# Nanobody edits at the interface with a bacterial NifU domain protein

The target is a bacterial NIF system FeS cluster assembly NifU C-terminal domain-containing protein.

Target sequence: MELNQKVKKIIDGVRPAVQADGGDVELVDVNAQTGVVTVRLHGACVGCALADITVHAGLEQRLRKSIPEITAVKVTA

Starting nanobody, numbered sequentially along the chain: EVQLVESGGGLVQPGGSLRLSCAASGRTSIIEAIGWFRQAPGKGRELVASIDIDSGITYYPDSVEGRFTISRDNAKRMVYLQMNSLRAEDTAVYYCAARDKELGSFLYQYWGQGTQVTVSS

All structures and changes in binding described here come from computation, not from measurement.

## Contacts along the target helix

The first design puts isoleucine in place of Ala33 in the binder's CDR1 and tryptophan in place of Tyr59 in CDR2. Ala33 only grazes target Gln61, while Tyr59 rests against target His56. Together, the edits make predicted binding much stronger. Ile33 packs against target Ala57, and Trp59 lies against target Asp52 and His56, with a hydrogen bond to the histidine. Binder Phe106 loses contact with target Arg62. The larger side chains probably bury more of the helix, although their contributions cannot be separated. Both edits pass into the parent, the best design so far, on which each new design is built.

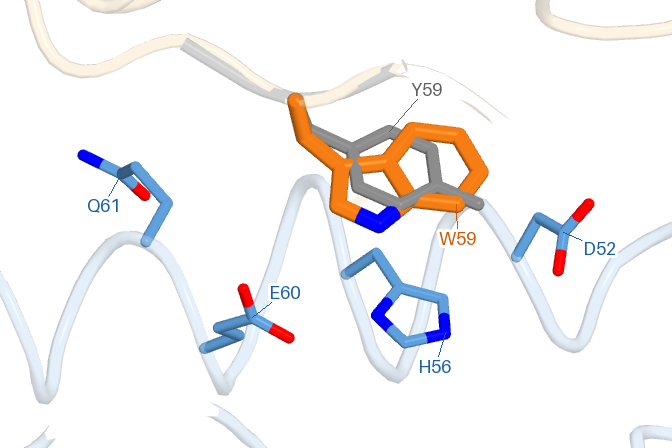
Tryptophan (orange) in place of binder Tyr59 (gray), with target Asp52, His56, Glu60 and Gln61 in blue. Dashes in these pictures mark polar contacts in a single prediction; the text goes by what most predictions agree on, which may be fewer bonds.

The next edit is isoleucine in place of Arg99 in CDR3. The arginine hydrogen-bonds to the backbone of target Ala57 and lies close to target Arg62. Following this edit, the binder is predicted to bind more strongly. Ile99 has no consistent contact with the target, but binder Trp59 now reaches target Ile53, and binder Phe106 regains target Arg62. Relief of repulsion between the arginines likely outweighs the lost hydrogen bond. Ile99 is carried forward.

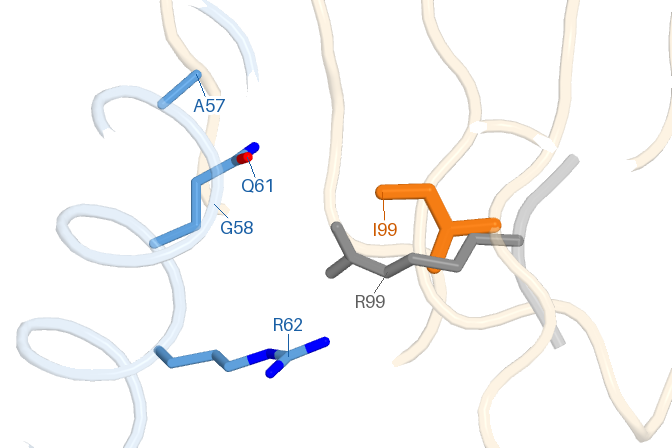
Isoleucine in place of binder Arg99, with target Ala57, Gly58, Gln61 and Arg62.

## CDR2 beside target Lys65

Arginine in place of Ser55 alters a binder residue that sits against target Lys65. After this edit, the modelled binder holds the target much more loosely than the parent does. No reliable bound arrangement emerges, so the new contacts are unknown. A long, positive side chain may both crowd and repel the lysine. The parent keeps Ser55.

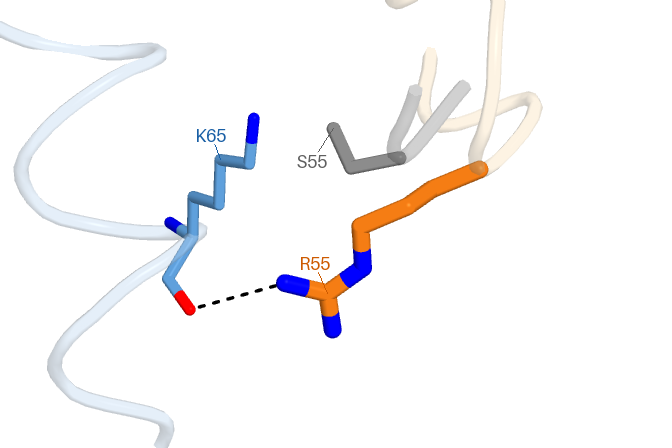
Arginine in place of binder Ser55, with target Lys65.

Another design has asparagine in place of Ser55, at the same contact with target Lys65. This edit makes computed binding much weaker and is dropped. The binder's position is again uncertain. Because asparagine is neutral, charge cannot explain both results, and the small size of serine or its effect on the CDR2 turn may matter more.

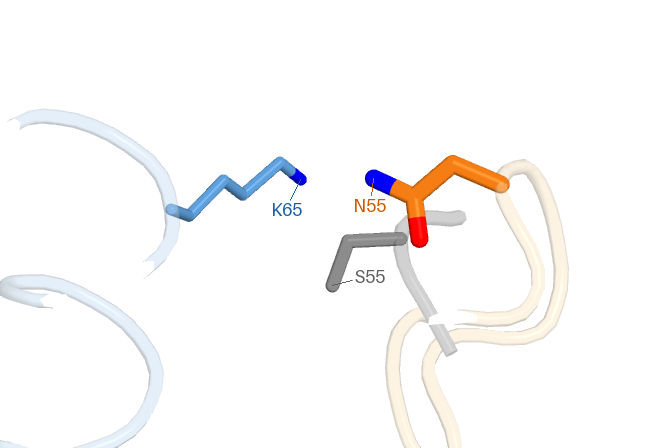
Asparagine in place of binder Ser55, with target Lys65.

Lysine in place of Asp52 reverses the charge of a binder residue that lies against target Lys65 and forms a salt bridge with it. Following the edit, the binder is expected to bind far more weakly. It cannot be placed on the target with confidence, plausibly because an attractive charge pair becomes a repulsive one. The aspartate stays.

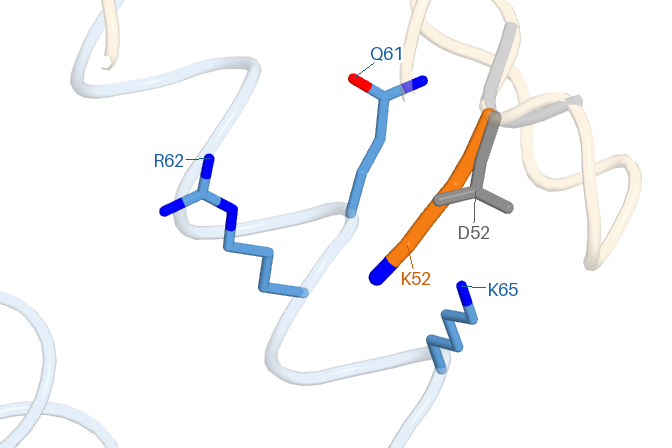
Lysine in place of binder Asp52, overlaid on the parent's pose, with target Gln61, Arg62 and Lys65.

## Aromatic contacts in CDR2 and CDR3

The next design combines alanine in place of Ser55 with tryptophan in place of Phe106. Binder Ser55 touches target Lys65, and Phe106, in CDR3, nestles among target Val14, Val18, Val55, Gly58, Leu59 and Arg62. After these edits, the predicted hold on the target is much looser than the parent's, and neither is kept. The model gives no dependable complex. Tryptophan may be too large for this mostly hydrophobic pocket, but other edits at Ser55 are damaging alone, so either change could be responsible.

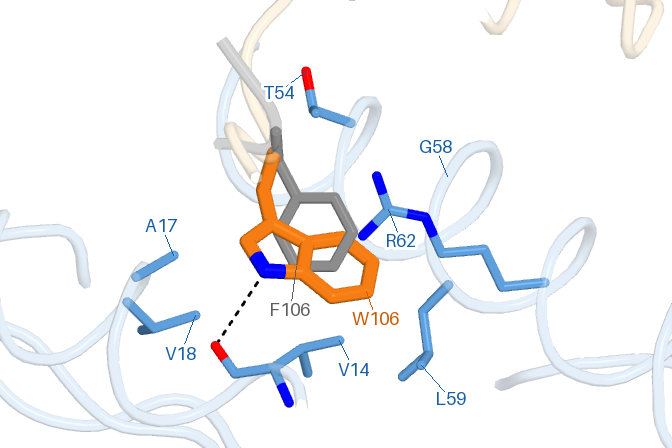
Tryptophan in place of binder Phe106, with target Val14, Ala17, Val18, Thr54, Gly58, Leu59 and Arg62.

Arginine in place of Trp59 is paired with asparagine in place of Leu107. In the parent, Trp59 spreads over target Ile53, His56, Ala57, Glu60 and Gln61 and hydrogen-bonds to Glu60, while Leu107 leans on target Asp21. The pair makes predicted binding much weaker and is discarded. The bound geometry is unresolved. Arginine could in principle pair with target Glu60, but it probably cannot replace the broad surface of the indole ring. The edit at binder position 107 may also contribute.

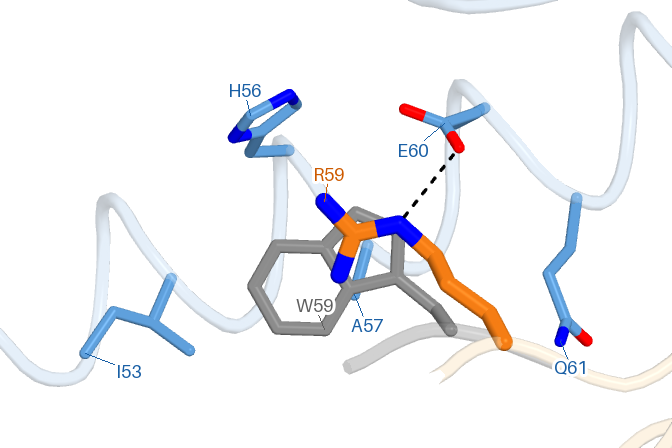
Arginine in place of binder Trp59, with target Ile53, His56, Ala57, Glu60 and Gln61.

## Around target Gln61 and Asp21

Proline in place of Ser50 changes a CDR2 residue that hydrogen-bonds to target Gln61 through both backbone and side chain. Following this edit, the binder is computed to bind much more weakly. It has no well-defined position on the target. Proline lacks both a hydroxyl and a backbone amide hydrogen, and it may distort the strand, so it likely disrupts the bonding to target Gln61. Ser50 is retained.

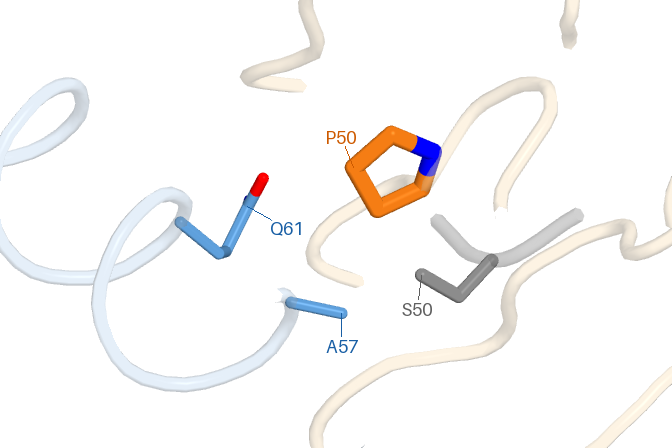
Proline in place of binder Ser50, with target Ala57 and Gln61.

Threonine in place of Ser105 adds a methyl group to a CDR3 residue that hydrogen-bonds to target Asp21. After the edit, the binder is predicted to hold the target about as tightly as the parent does. Thr105 loses the hydrogen bond and only brushes target Ala17 and Arg62. That bond may be worth little, as is common where water competes for polar groups. The parent is unchanged.

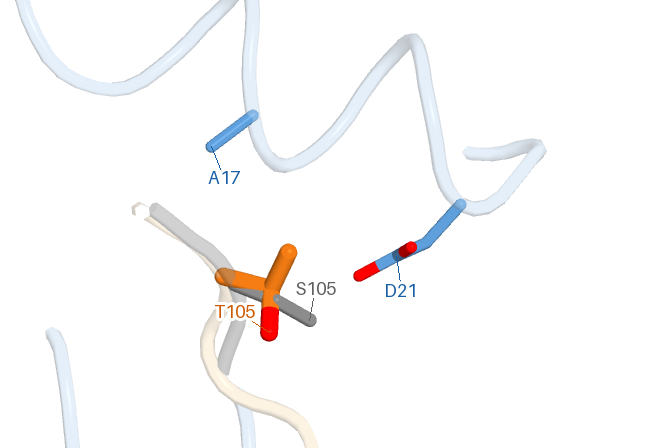
Threonine in place of binder Ser105, with target Ala17 and Asp21.

The next design has serine in place of Ile57 in CDR2. The isoleucine packs against target Gln61, Arg64 and Lys65, and its backbone hydrogen-bonds to Gln61. The edit makes modelled binding much weaker and is not adopted. No trustworthy set of contacts results. A small polar residue probably cannot cover the aliphatic stems of these long target side chains.

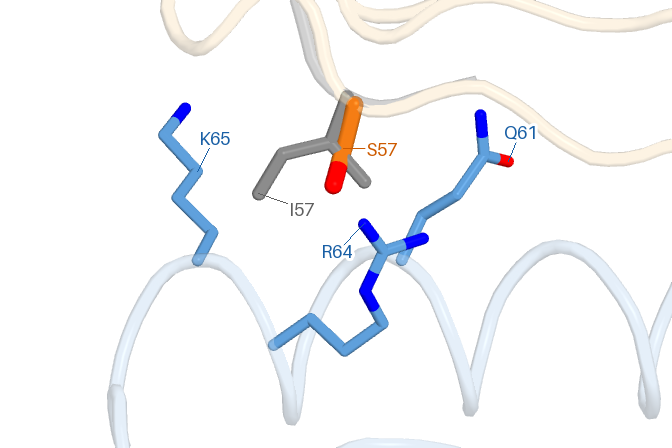
Serine in place of binder Ile57, overlaid on the parent's pose, with target Gln61, Arg64 and Lys65.

Alanine in place of Phe106 comes together with valine in place of Leu107. In the parent, Phe106 occupies the pocket that includes target Val18, Val55 and Leu59, and Leu107 touches target Asp21. Following these edits, the binder is expected to bind far more weakly, and both are set aside. Its placement is uncertain. An emptied hydrophobic pocket is a plausible cause, although this design does not separate that from the shortening of binder residue 107.

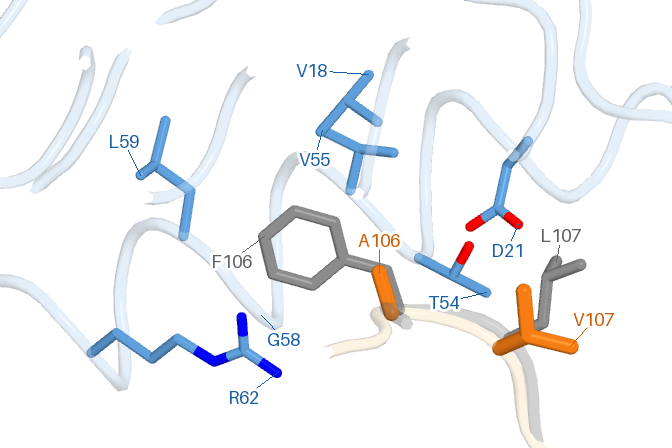
Alanine in place of binder Phe106 and valine in place of Leu107, overlaid on the parent's pose, with target Val18, Asp21, Thr54, Val55, Gly58, Leu59 and Arg62.

Another design joins glutamine in place of Ile51 with asparagine in place of Leu107. Binder Ile51 makes only glancing contact with target Gln61, and Leu107 rests on target Asp21. After these edits, the modelled binder holds the target more loosely than the parent does, so neither is carried forward. Gln51 still just skims target Gln61, and Asn107 hydrogen-bonds to target Asp21, but binder Ser50 loses its backbone hydrogen bond to Gln61. A shifted CDR2 strand, lost leucine packing or both could explain the decline. Since Asn107 allows a defined complex here, it seems unlikely to be the sole cause of the larger loss seen with Arg59.

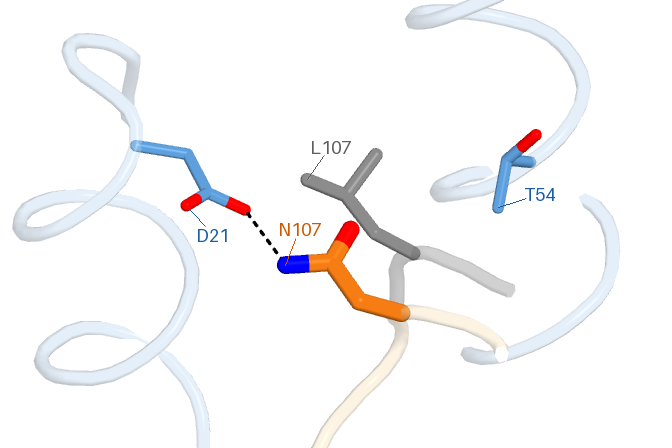
Asparagine in place of binder Leu107, with target Asp21 and Thr54.

Tryptophan in place of Ile57 enlarges the binder side chain that lies across target Gln61, Arg64 and Lys65. This edit makes predicted binding much weaker and is rejected. The model settles on no convincing arrangement. Hydrophobic character alone appears insufficient here, perhaps because the rigid indole does not fit the space available.

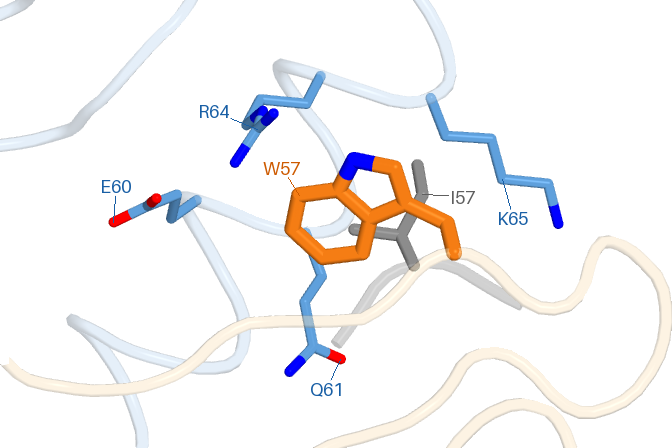
Tryptophan in place of binder Ile57, with target Glu60, Gln61, Arg64 and Lys65.

Valine in place of Ile57 keeps a branched side chain, one carbon smaller, at the same contact with target Gln61, Arg64 and Lys65. Following this edit, the binder is computed to bind far more weakly. Its bound position is unreliable, and the parent's contacts do not readily explain so large an effect. Together with serine and tryptophan, the result suggests a narrow preference for the shape of isoleucine, which stays.

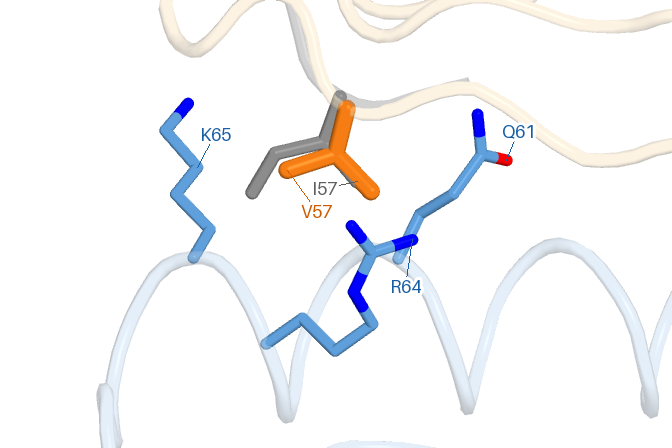
Valine in place of binder Ile57, overlaid on the parent's pose, with target Gln61, Arg64 and Lys65.

## The basic patch at target Arg62 and Lys65

Phenylalanine in place of Asp54 puts an aromatic ring where CDR2 forms a salt bridge with target Lys65. After this edit, the predicted hold on the target is much looser than the parent's. No clear complex is obtained. As with binder Asp52, the likely cost is the loss of a negative partner for the lysine, though a changed loop shape may add to it. Asp54 is kept.

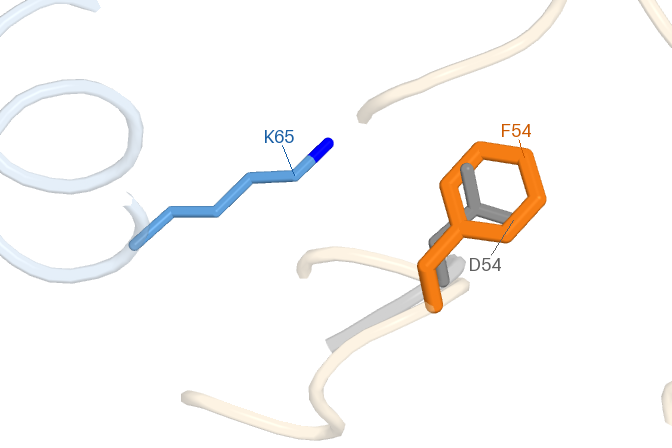
Phenylalanine in place of binder Asp54, with target Lys65.

Methionine in place of Ile99 alters a CDR3 residue that makes no lasting contact with the target. The edit makes predicted binding stronger and is carried forward. Met99 only just reaches target Arg62, too light a contact to explain the gain clearly. Methionine is uncharged like isoleucine, and its flexible, unbranched chain may settle more easily beside the arginine.

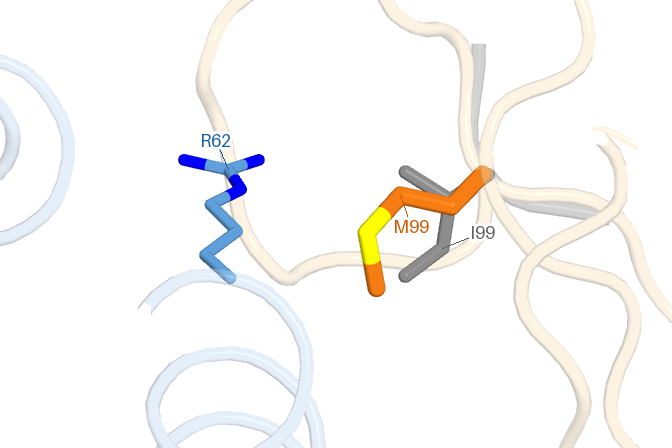
Methionine in place of binder Ile99, with target Arg62.

## The whole interface

The best design overall has isoleucine in place of Ala33, tryptophan in place of Tyr59 and methionine in place of Arg99. It is predicted to bind much more strongly than the starting nanobody, and its interface is modelled with confidence.

Final sequence: EVQLVESGGGLVQPGGSLRLSCAASGRTSIIEIIGWFRQAPGKGRELVASIDIDSGITWYPDSVEGRFTISRDNAKRMVYLQMNSLRAEDTAVYYCAAMDKELGSFLYQYWGQGTQVTVSS

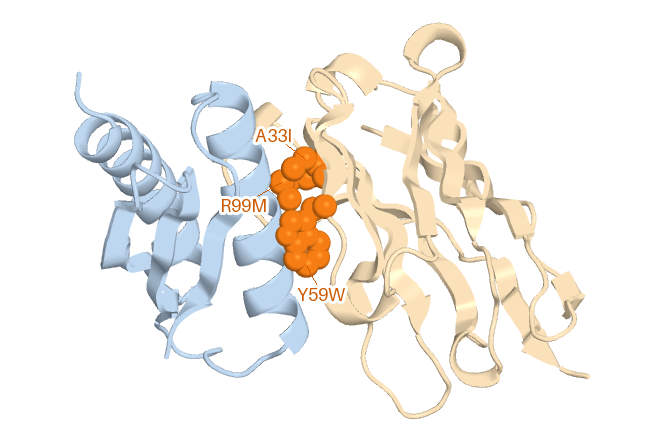
The final complex, with the target in pale blue, the binder in pale orange and the side chains that differ from the start as orange spheres.

The predictions favor a binder that covers the target's helical surface with closely fitted hydrophobic side chains. Binder Phe106 fills the pocket around target Val14, Val18, Val55 and Leu59. Binder Trp59 lies along the target helix from Ile53 to Gln61, with binder Ile33 also against Gln61. These positions are edited only in combination, so their individual importance is inferred. The evidence is more direct at binder position 57, where isoleucine is strongly preferred to serine, valine and tryptophan.

Among polar contacts, the predictions favor aspartates at binder positions 52 and 54 and a small serine at 55, all facing target Lys65, and a serine at 50 to hydrogen-bond with target Gln61. Binder position 105 tolerates serine or threonine. Position 99 does best with an uncharged side chain, methionine among those tried. The features to avoid are positive charge near target Arg62 or Lys65, proline at binder position 50, and larger side chains at binder positions 55 and 57.